Design review: a minibinder against a thioredoxin family protein from the TACK group

The target was a thioredoxin family protein from the TACK group, possibly a single domain of it.
Target sequence: MAYDMDCLSAFKFVDLYRESSLMNKFIYRHIVIYRMWYFMEVIVKIFGTEPPCAKCKATEKVAKEVAEEFSGKVKVVKLSALSEEADRYGVFITPSIVVNDKLVFSGRVPSKNELKKAIEEAMASQP
Starting binder, 63 residues: GDDEDDFVKQNEAILERNVRILQRKGVKDPEEIERFADEYRRAVRRGDGEEAAKLFKDMLKRL

This is the structural model for those sequences.
Amino acid sequence: MAYDMDCLSAFKFVDLYRESSLMNKFIYRHIVIYRMWYFMEVIVKIFGTEPPCAKCKATEKVAKEVAEEFSGKVKVVKLSALSEEADRYGVFITPSIVVNDKLVFSGRVPSKNELKKAIEEAMASQP
Amino acid sequence: GDDEDDFVKQNEAILERNVRILQRKGVKDPEEIERFADEYRRAVRRGDGEEAAKLFKDMLKRL
Repeated sequence: MAYDMDCLSAFKFVDLYRESSLMNKFIYRHIVIYRMWYFMEVIVKIFGTEPPCAKCKATEKVAKEVAEEFSGKVKVVKLSALSEEADRYGVFITPSIVVNDKLVFSGRVPSKNELKKAIEEAMASQP
Repeated sequence: GDDEDDFVKQNEAILERNVRILQRKGVKDPEEIERFADEYRRAVRRGDGEEAAKLFKDMLKRL
């Protein structure tokens, strides 16, 4: 189901309130708020090796296929398991998958259904 | 096979970092660290990444 409501409303709102310097702060806040509400993007980080191992490749394939089902609301990013970002999440084996900031799978290739559920839970937990 | 050797080698570097994380979080007993590392290595050598992940998660939960 395509959401086409309220993008035009957001632009019209900006146009209506373009009359003062205080208007600039108000418009900026509303643009930021609308980006947060309309682009509730979930980031799927796949931590692996370079070159990628077979499980890492399979995980990336699953994640990209699942992301296509969310109509641009899910972004897949590959990262090194030895990076400082991996250390921040406590990545302790490859492949590891972080959804938004939660380490959800470690050391195996998730099924499409498992990854979809993790993404849906992350969407439900966004403020 | 060669793919499993790469898996083991690559995850040894990750084990070393995992040990540093446990030490920073308060795991100071060298025997406890050695036991964890040995169990982790055995799981990785069997190709059982899920068991290796569970070992580390269990250590973190006790902190």
All structures and binding effects described here were computed, not measured; they are plausible, but they remain predictions.

The first mutant combined asparagine 18 to leucine, in the binder's first helix, with glycine 47 to tryptophan, in a loop, and alanine 52 to valine, in the third helix. In this model, the three replacements appeared to leave the binder worse at binding the target than the starting design, which served as the reference. Neither version could be placed reliably on the target, so no contacts explain the result. The reference stayed as it was.

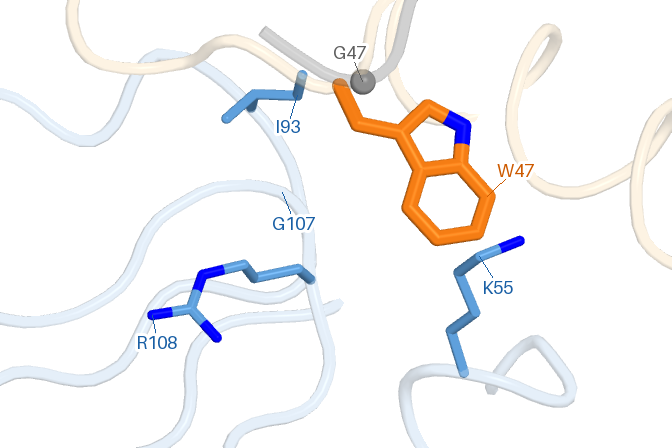
Glycine 47 to tryptophan, with the old side chain in gray, the new one in orange and the target's Lys55, Ile93, Gly107 and Arg108 in blue. Throughout, dashed lines are the polar contacts of just the one model drawn; the description keeps to bonds found in a majority of the models.

The next mutant carried asparagine 11 to phenylalanine and isoleucine 14 to leucine, both in helix 1, plus glycine 47 to isoleucine in the loop. Next to the reference, it was predicted to bind the target worse. All three replacements kept or added greasy surface, but without a dependable placement their effects could not be traced to contacts. None was kept.

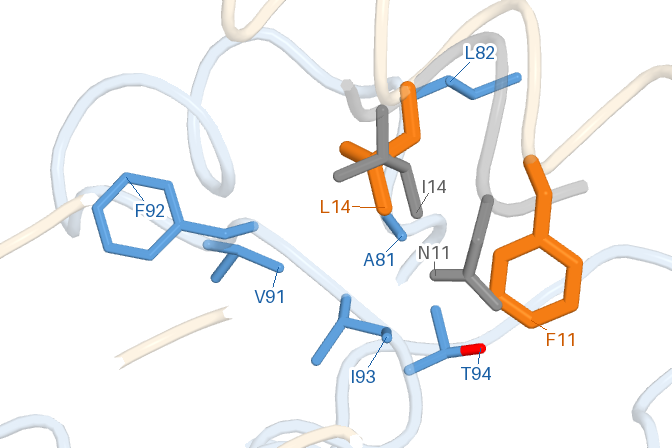
Isoleucine 14 to leucine and asparagine 11 to phenylalanine, near the target's Leu82, Phe92, Ile93 and Thr94.

Phenylalanine 7 to glutamine and asparagine 11 to leucine came next, one helix 1 position losing an aromatic ring while another gained a greasy side chain. According to the prediction, this mutant bound the target no differently from the reference. The binder's position was still uncertain, so the tie says little about either residue. The reference was not changed.

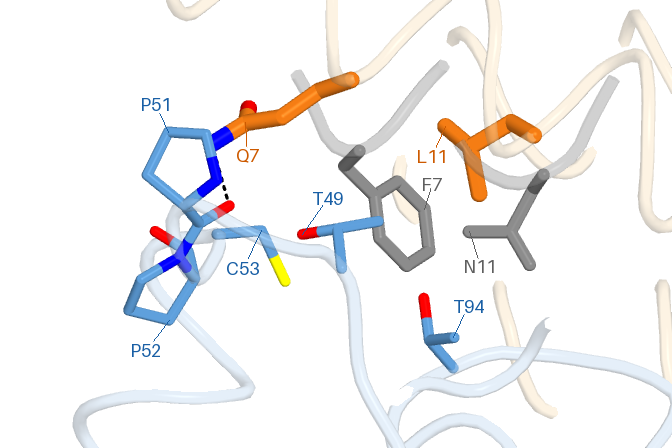
Phenylalanine 7 to glutamine and asparagine 11 to leucine, near the target's Thr49, Pro52, Cys53 and Thr94.

Another mutant reused asparagine 11 to leucine and added two helix 3 replacements, glutamate 50 to arginine and lysine 57 to histidine. The interface with the target was plausibly less stable than the reference's. Arginine reversed the charge at position 50, which may have mattered, but no trustworthy contacts were available to test that. The reference was retained.

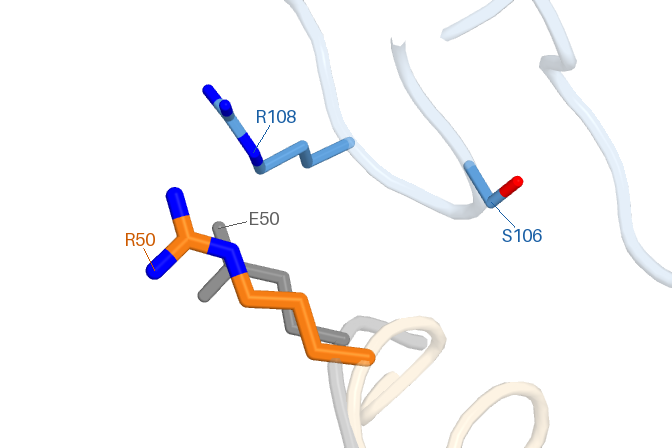
Glutamate 50 to arginine, near the target's Ser106 and Arg108.

Phenylalanine 7 to leucine was then paired with lysine 57 to aspartate, which turned a positive charge in helix 3 negative. In this model, the pair appeared to leave the binder worse at binding the target. The placement was again unreliable, so the contacts could not show which replacement did the harm. Neither went forward.

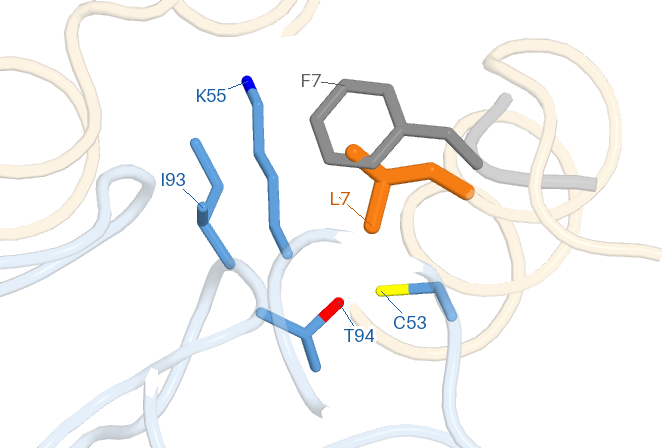
Phenylalanine 7 to leucine, near the target's Cys53, Lys55, Ile93 and Thr94.

The following mutant changed two neighbors in helix 3: phenylalanine 56 to methionine and lysine 57 to arginine. Next to the reference, it was predicted to bind the target far better. The binder now had a confident placement, with Met56 and Arg57 both resting against the target's Phe92 and Arg57 also hydrogen-bonded to Ser106. A flexible greasy side chain beside one that offers both charge and hydrogen bonds may suit this mixed surface, though the two effects were not separated. Both replacements were carried forward in the new reference.

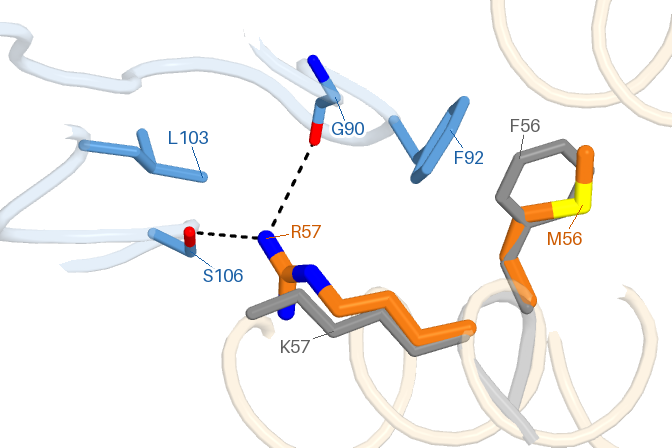
Lysine 57 to arginine and phenylalanine 56 to methionine, near the target's Phe92, Leu103 and Ser106.

Arginine 17 to tyrosine, in helix 1, was tested with glycine 49 to threonine and glutamate 50 to glutamine, both in helix 3. According to the prediction, this mutant bound the target far worse than the reference. Arg17 had paired with the target's Asp87, lain against Leu82 and hydrogen-bonded to the backbone of Ser83, while Glu50 had paired with Arg108. Gly49 had made only slight contact. The mutant had no reliable placement, perhaps because both charge pairs had been given up. The reference stood.

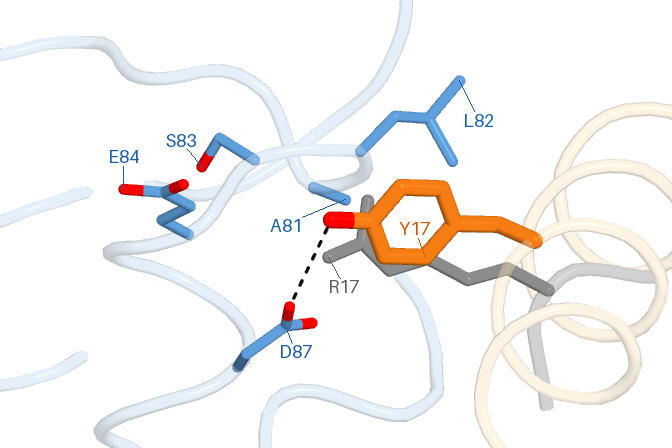
Arginine 17 to tyrosine, near the target's Leu82, Ser83, Glu84 and Asp87.

The next mutant joined phenylalanine 7 to tryptophan with methionine 56 to isoleucine. The interface with the target was plausibly much less stable than before. Trp7 kept Phe7's contacts with Lys55 and Ile93 and added Cys53 and a hydrogen bond to the backbone of Thr94; Ile56 still met Phe92. However, the binder's Tyr40 and Ala53 lost their contacts with Ile93. The larger ring may have disturbed its surroundings, but the pairing leaves that open. Neither replacement was kept.

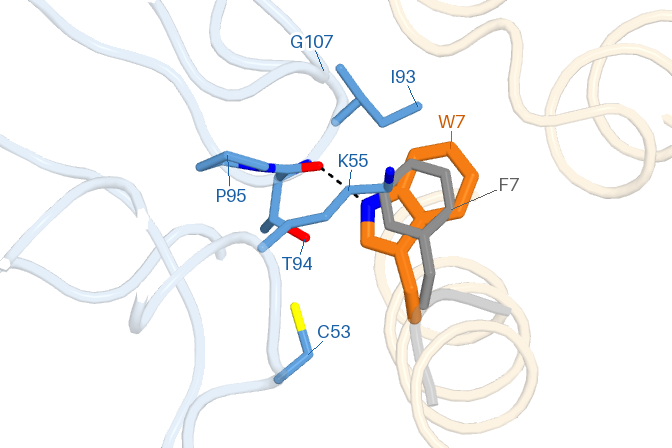
Phenylalanine 7 to tryptophan, near the target's Cys53, Lys55, Ile93 and Thr94.

Two helix 1 replacements followed, aspartate 3 to methionine and phenylalanine 7 to threonine. In this model, they appeared to leave the binder far worse at binding the target. Asp3 had lain against Ala54, whereas Met3 only grazed Pro52 and the target's Lys57. Phe7's contacts with Lys55 and Ile93 gave way to a faint one between Thr7 and Cys53. Threonine was probably too small to replace the ring. New contacts elsewhere, including Ala52 against Ile93, did not rescue the prediction, and the reference remained.

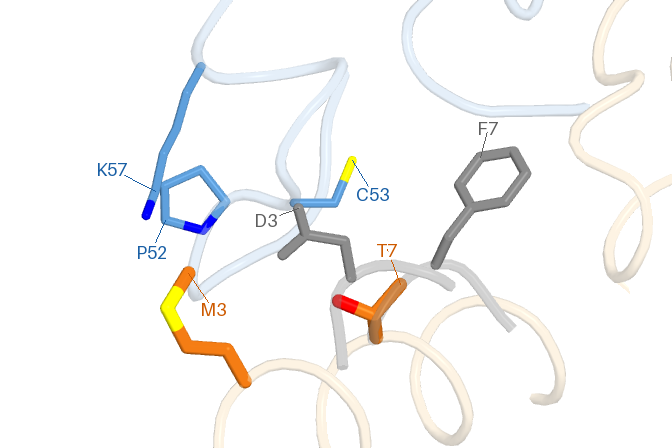
Phenylalanine 7 to threonine and aspartate 3 to methionine, near the target's Pro52, Cys53 and Lys57.

Aspartate 6 to asparagine and alanine 13 to valine, in helix 1, were combined with leucine 60 to phenylalanine in helix 3. Next to the reference, this mutant was predicted to bind the target worse. The replaced positions kept their partners: Cys53 for residue 6, Leu82 for 13 and Phe92 for 60. The visible losses lay elsewhere, among them Asn18's hydrogen bond to the backbone of Phe92 and Tyr40's contact with Ile93. The contacts do not show which replacement was responsible, and the reference was unchanged.

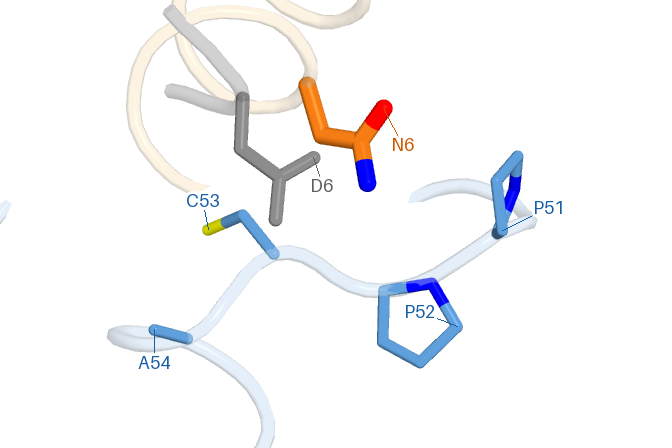
Aspartate 6 to asparagine, near the target's Pro51, Pro52, Cys53 and Ala54.

Arginine 17 to histidine was then tried with methionine 56 to valine. According to the prediction, the mutant bound the target worse than the reference. His17 still touched Leu82 and hydrogen-bonded to Asp87, but it lacked Arg17's salt bridge and its bond to the backbone of Ser83. Val56 kept its contact with Phe92, while Arg57 lost its hydrogen bond to Ser106. Histidine's weaker positive charge may have contributed. Neither replacement was adopted.

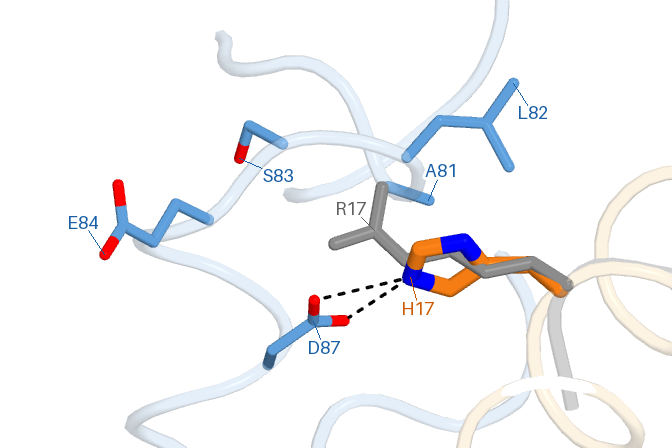
Arginine 17 to histidine, near the target's Leu82, Ser83, Glu84 and Asp87.

Phenylalanine 7 to lysine and methionine 56 to glutamine put polar side chains at two greasy contact points. The interface with the target was plausibly far less stable than the reference's. Phe7 had covered Lys55 and Ile93, and Met56 had covered Phe92; the mutant had no dependable placement at all. A positive charge near the target's Lys55 was probably unwelcome, though glutamine 56 may have shared the blame. The reference stayed in place.

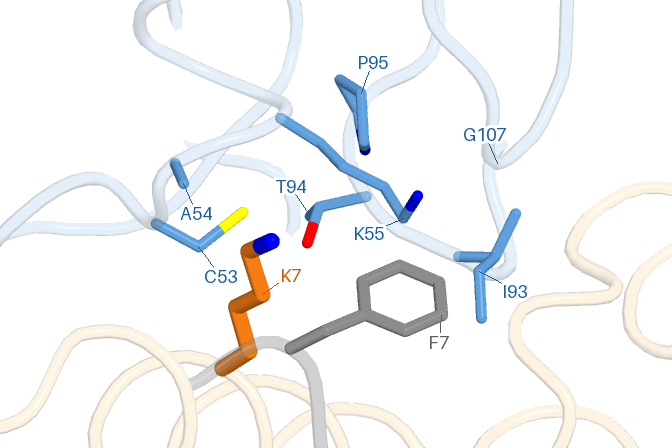
Phenylalanine 7 to lysine, near the target's Cys53, Lys55, Ile93 and Thr94.

The next mutant held alanine 13 to glutamine, in helix 1, and alanine 53 to threonine, in helix 3. In this model, they appeared to leave the binder no better or worse at binding the target. Gln13 touched Leu82 only lightly, and Thr53 exchanged contact with Ile93 for a hydrogen bond to Ser106. Glu50 lost its salt bridge with Arg108, while Phe7 gained contact with Gly107. Gains and losses may have roughly balanced. The reference was kept.

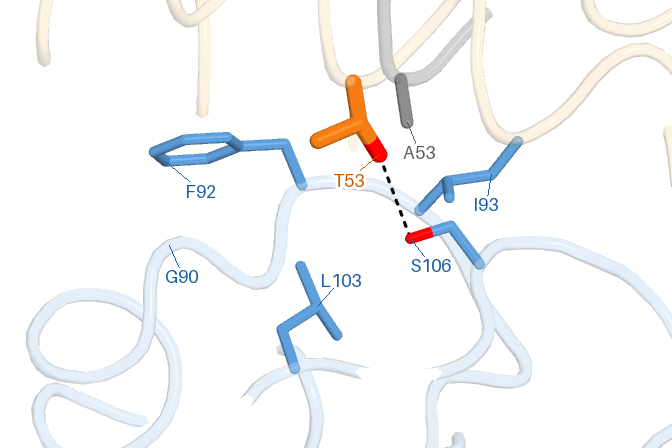
Alanine 53 to threonine, near the target's Phe92, Ile93, Leu103 and Ser106.

Phenylalanine 7 to leucine returned, now with alanine 13 to lysine and glycine 47 to alanine. Next to the reference, this mutant was predicted to bind the target far worse. Leu7 only brushed Cys53, Lys13 made weak contact with Leu82, and Ala47 added little beside Lys55. Ala53 also lost Ile93, and Arg57 lost its bond to Ser106. Leucine's lack of a flat ring may explain part of the drop, but lysine 13 is also a suspect. Nothing was carried over.

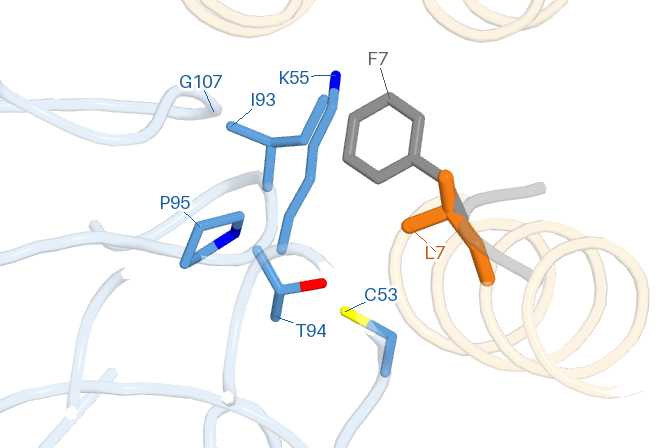
Phenylalanine 7 to leucine, near the target's Cys53, Lys55, Ile93 and Thr94.

Two conservative helix 1 replacements were paired next: aspartate 6 to glutamate and isoleucine 14 to valine. According to the prediction, this mutant bound the target no differently from the reference. Glu6 kept the contact with Cys53 and the negative charge. Val14 held on to Phe92 but lost Ala81, Leu82 and Thr94, as might be expected of a smaller side chain. The reference did not change.

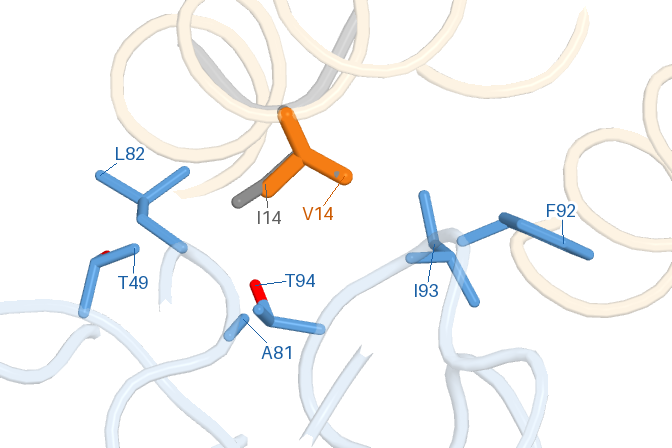
Isoleucine 14 to valine, near the target's Ala81, Leu82, Phe92 and Thr94.

Glutamine 10 to alanine, in helix 1, was joined by lysine 54 to glutamine and methionine 59 to threonine, both in helix 3. The interface with the target was plausibly more stable than before. That is not obvious from the contacts: Gln10 had hydrogen-bonded to Thr49 and the backbone of Pro51, whereas Ala10 made only light contacts. Positions 54 and 59 had no steady target contact before or after. Ile14 gained Ile93, but Asn11 lost a hydrogen bond to Thr94. The cause stayed unresolved, and all three replacements entered the reference.

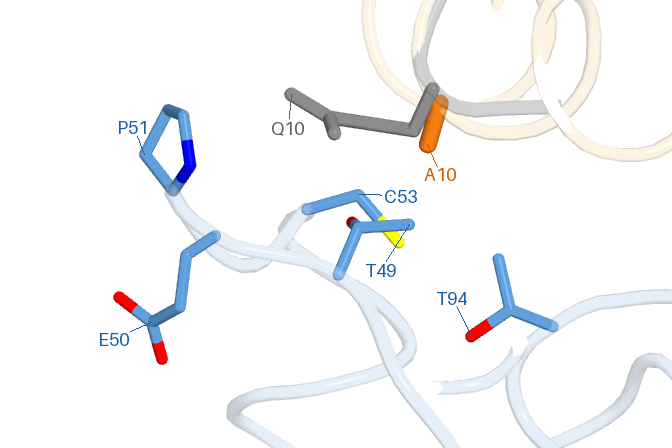
Glutamine 10 to alanine, near the target's Thr49, Pro51, Cys53 and Thr94.

That mutant was the best design overall, predicted to bind far better than the starting binder. It carried Ala10, Gln54, Met56, Arg57 and Thr59.
Final binder: GDDEDDFVKANEAILERNVRILQRKGVKDPEEIERFADEYRRAVRRGDGEEAAQLMRDTLKRL

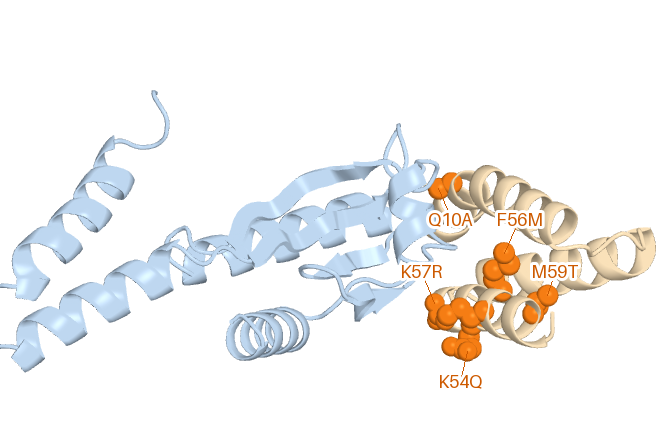
The whole final complex, with the target in pale blue, the binder in pale orange and the side chains that differ from the start as orange spheres.

The predictions favored a binder that covers the target's greasy patch around Leu82, Phe92 and Ile93 and answers the charges at its edges. In helix 1, Ile14 spanned much of that patch, although valine tied when paired with glutamate 6. Phe7 was best left aromatic but no larger: once the binder was reliably placed, tryptophan, threonine, lysine and leucine all came in mutants that fared far worse, though never alone. Position 13 favored a small or neutral side chain; glutamine was tolerated in a tie, while lysine appeared in a much weaker mutant.

Arg17 was worth keeping for Asp87 and the nearby backbone, since both mutants that replaced it fell behind. Glu50 suited Arg108, and mutants with arginine or glutamine there did worse, yet one tie survived without that salt bridge. In helix 3, Met56 and Arg57 arrived together with the largest gain; isoleucine, valine and glutamine at 56 all featured in weaker mutants, as did histidine and aspartate at 57. Gln10's hydrogen bonds proved dispensable in the company of two other replacements. The predictions therefore advised against disturbing Phe7, removing the charges at 17 and 50, or judging a replacement by its contact count alone.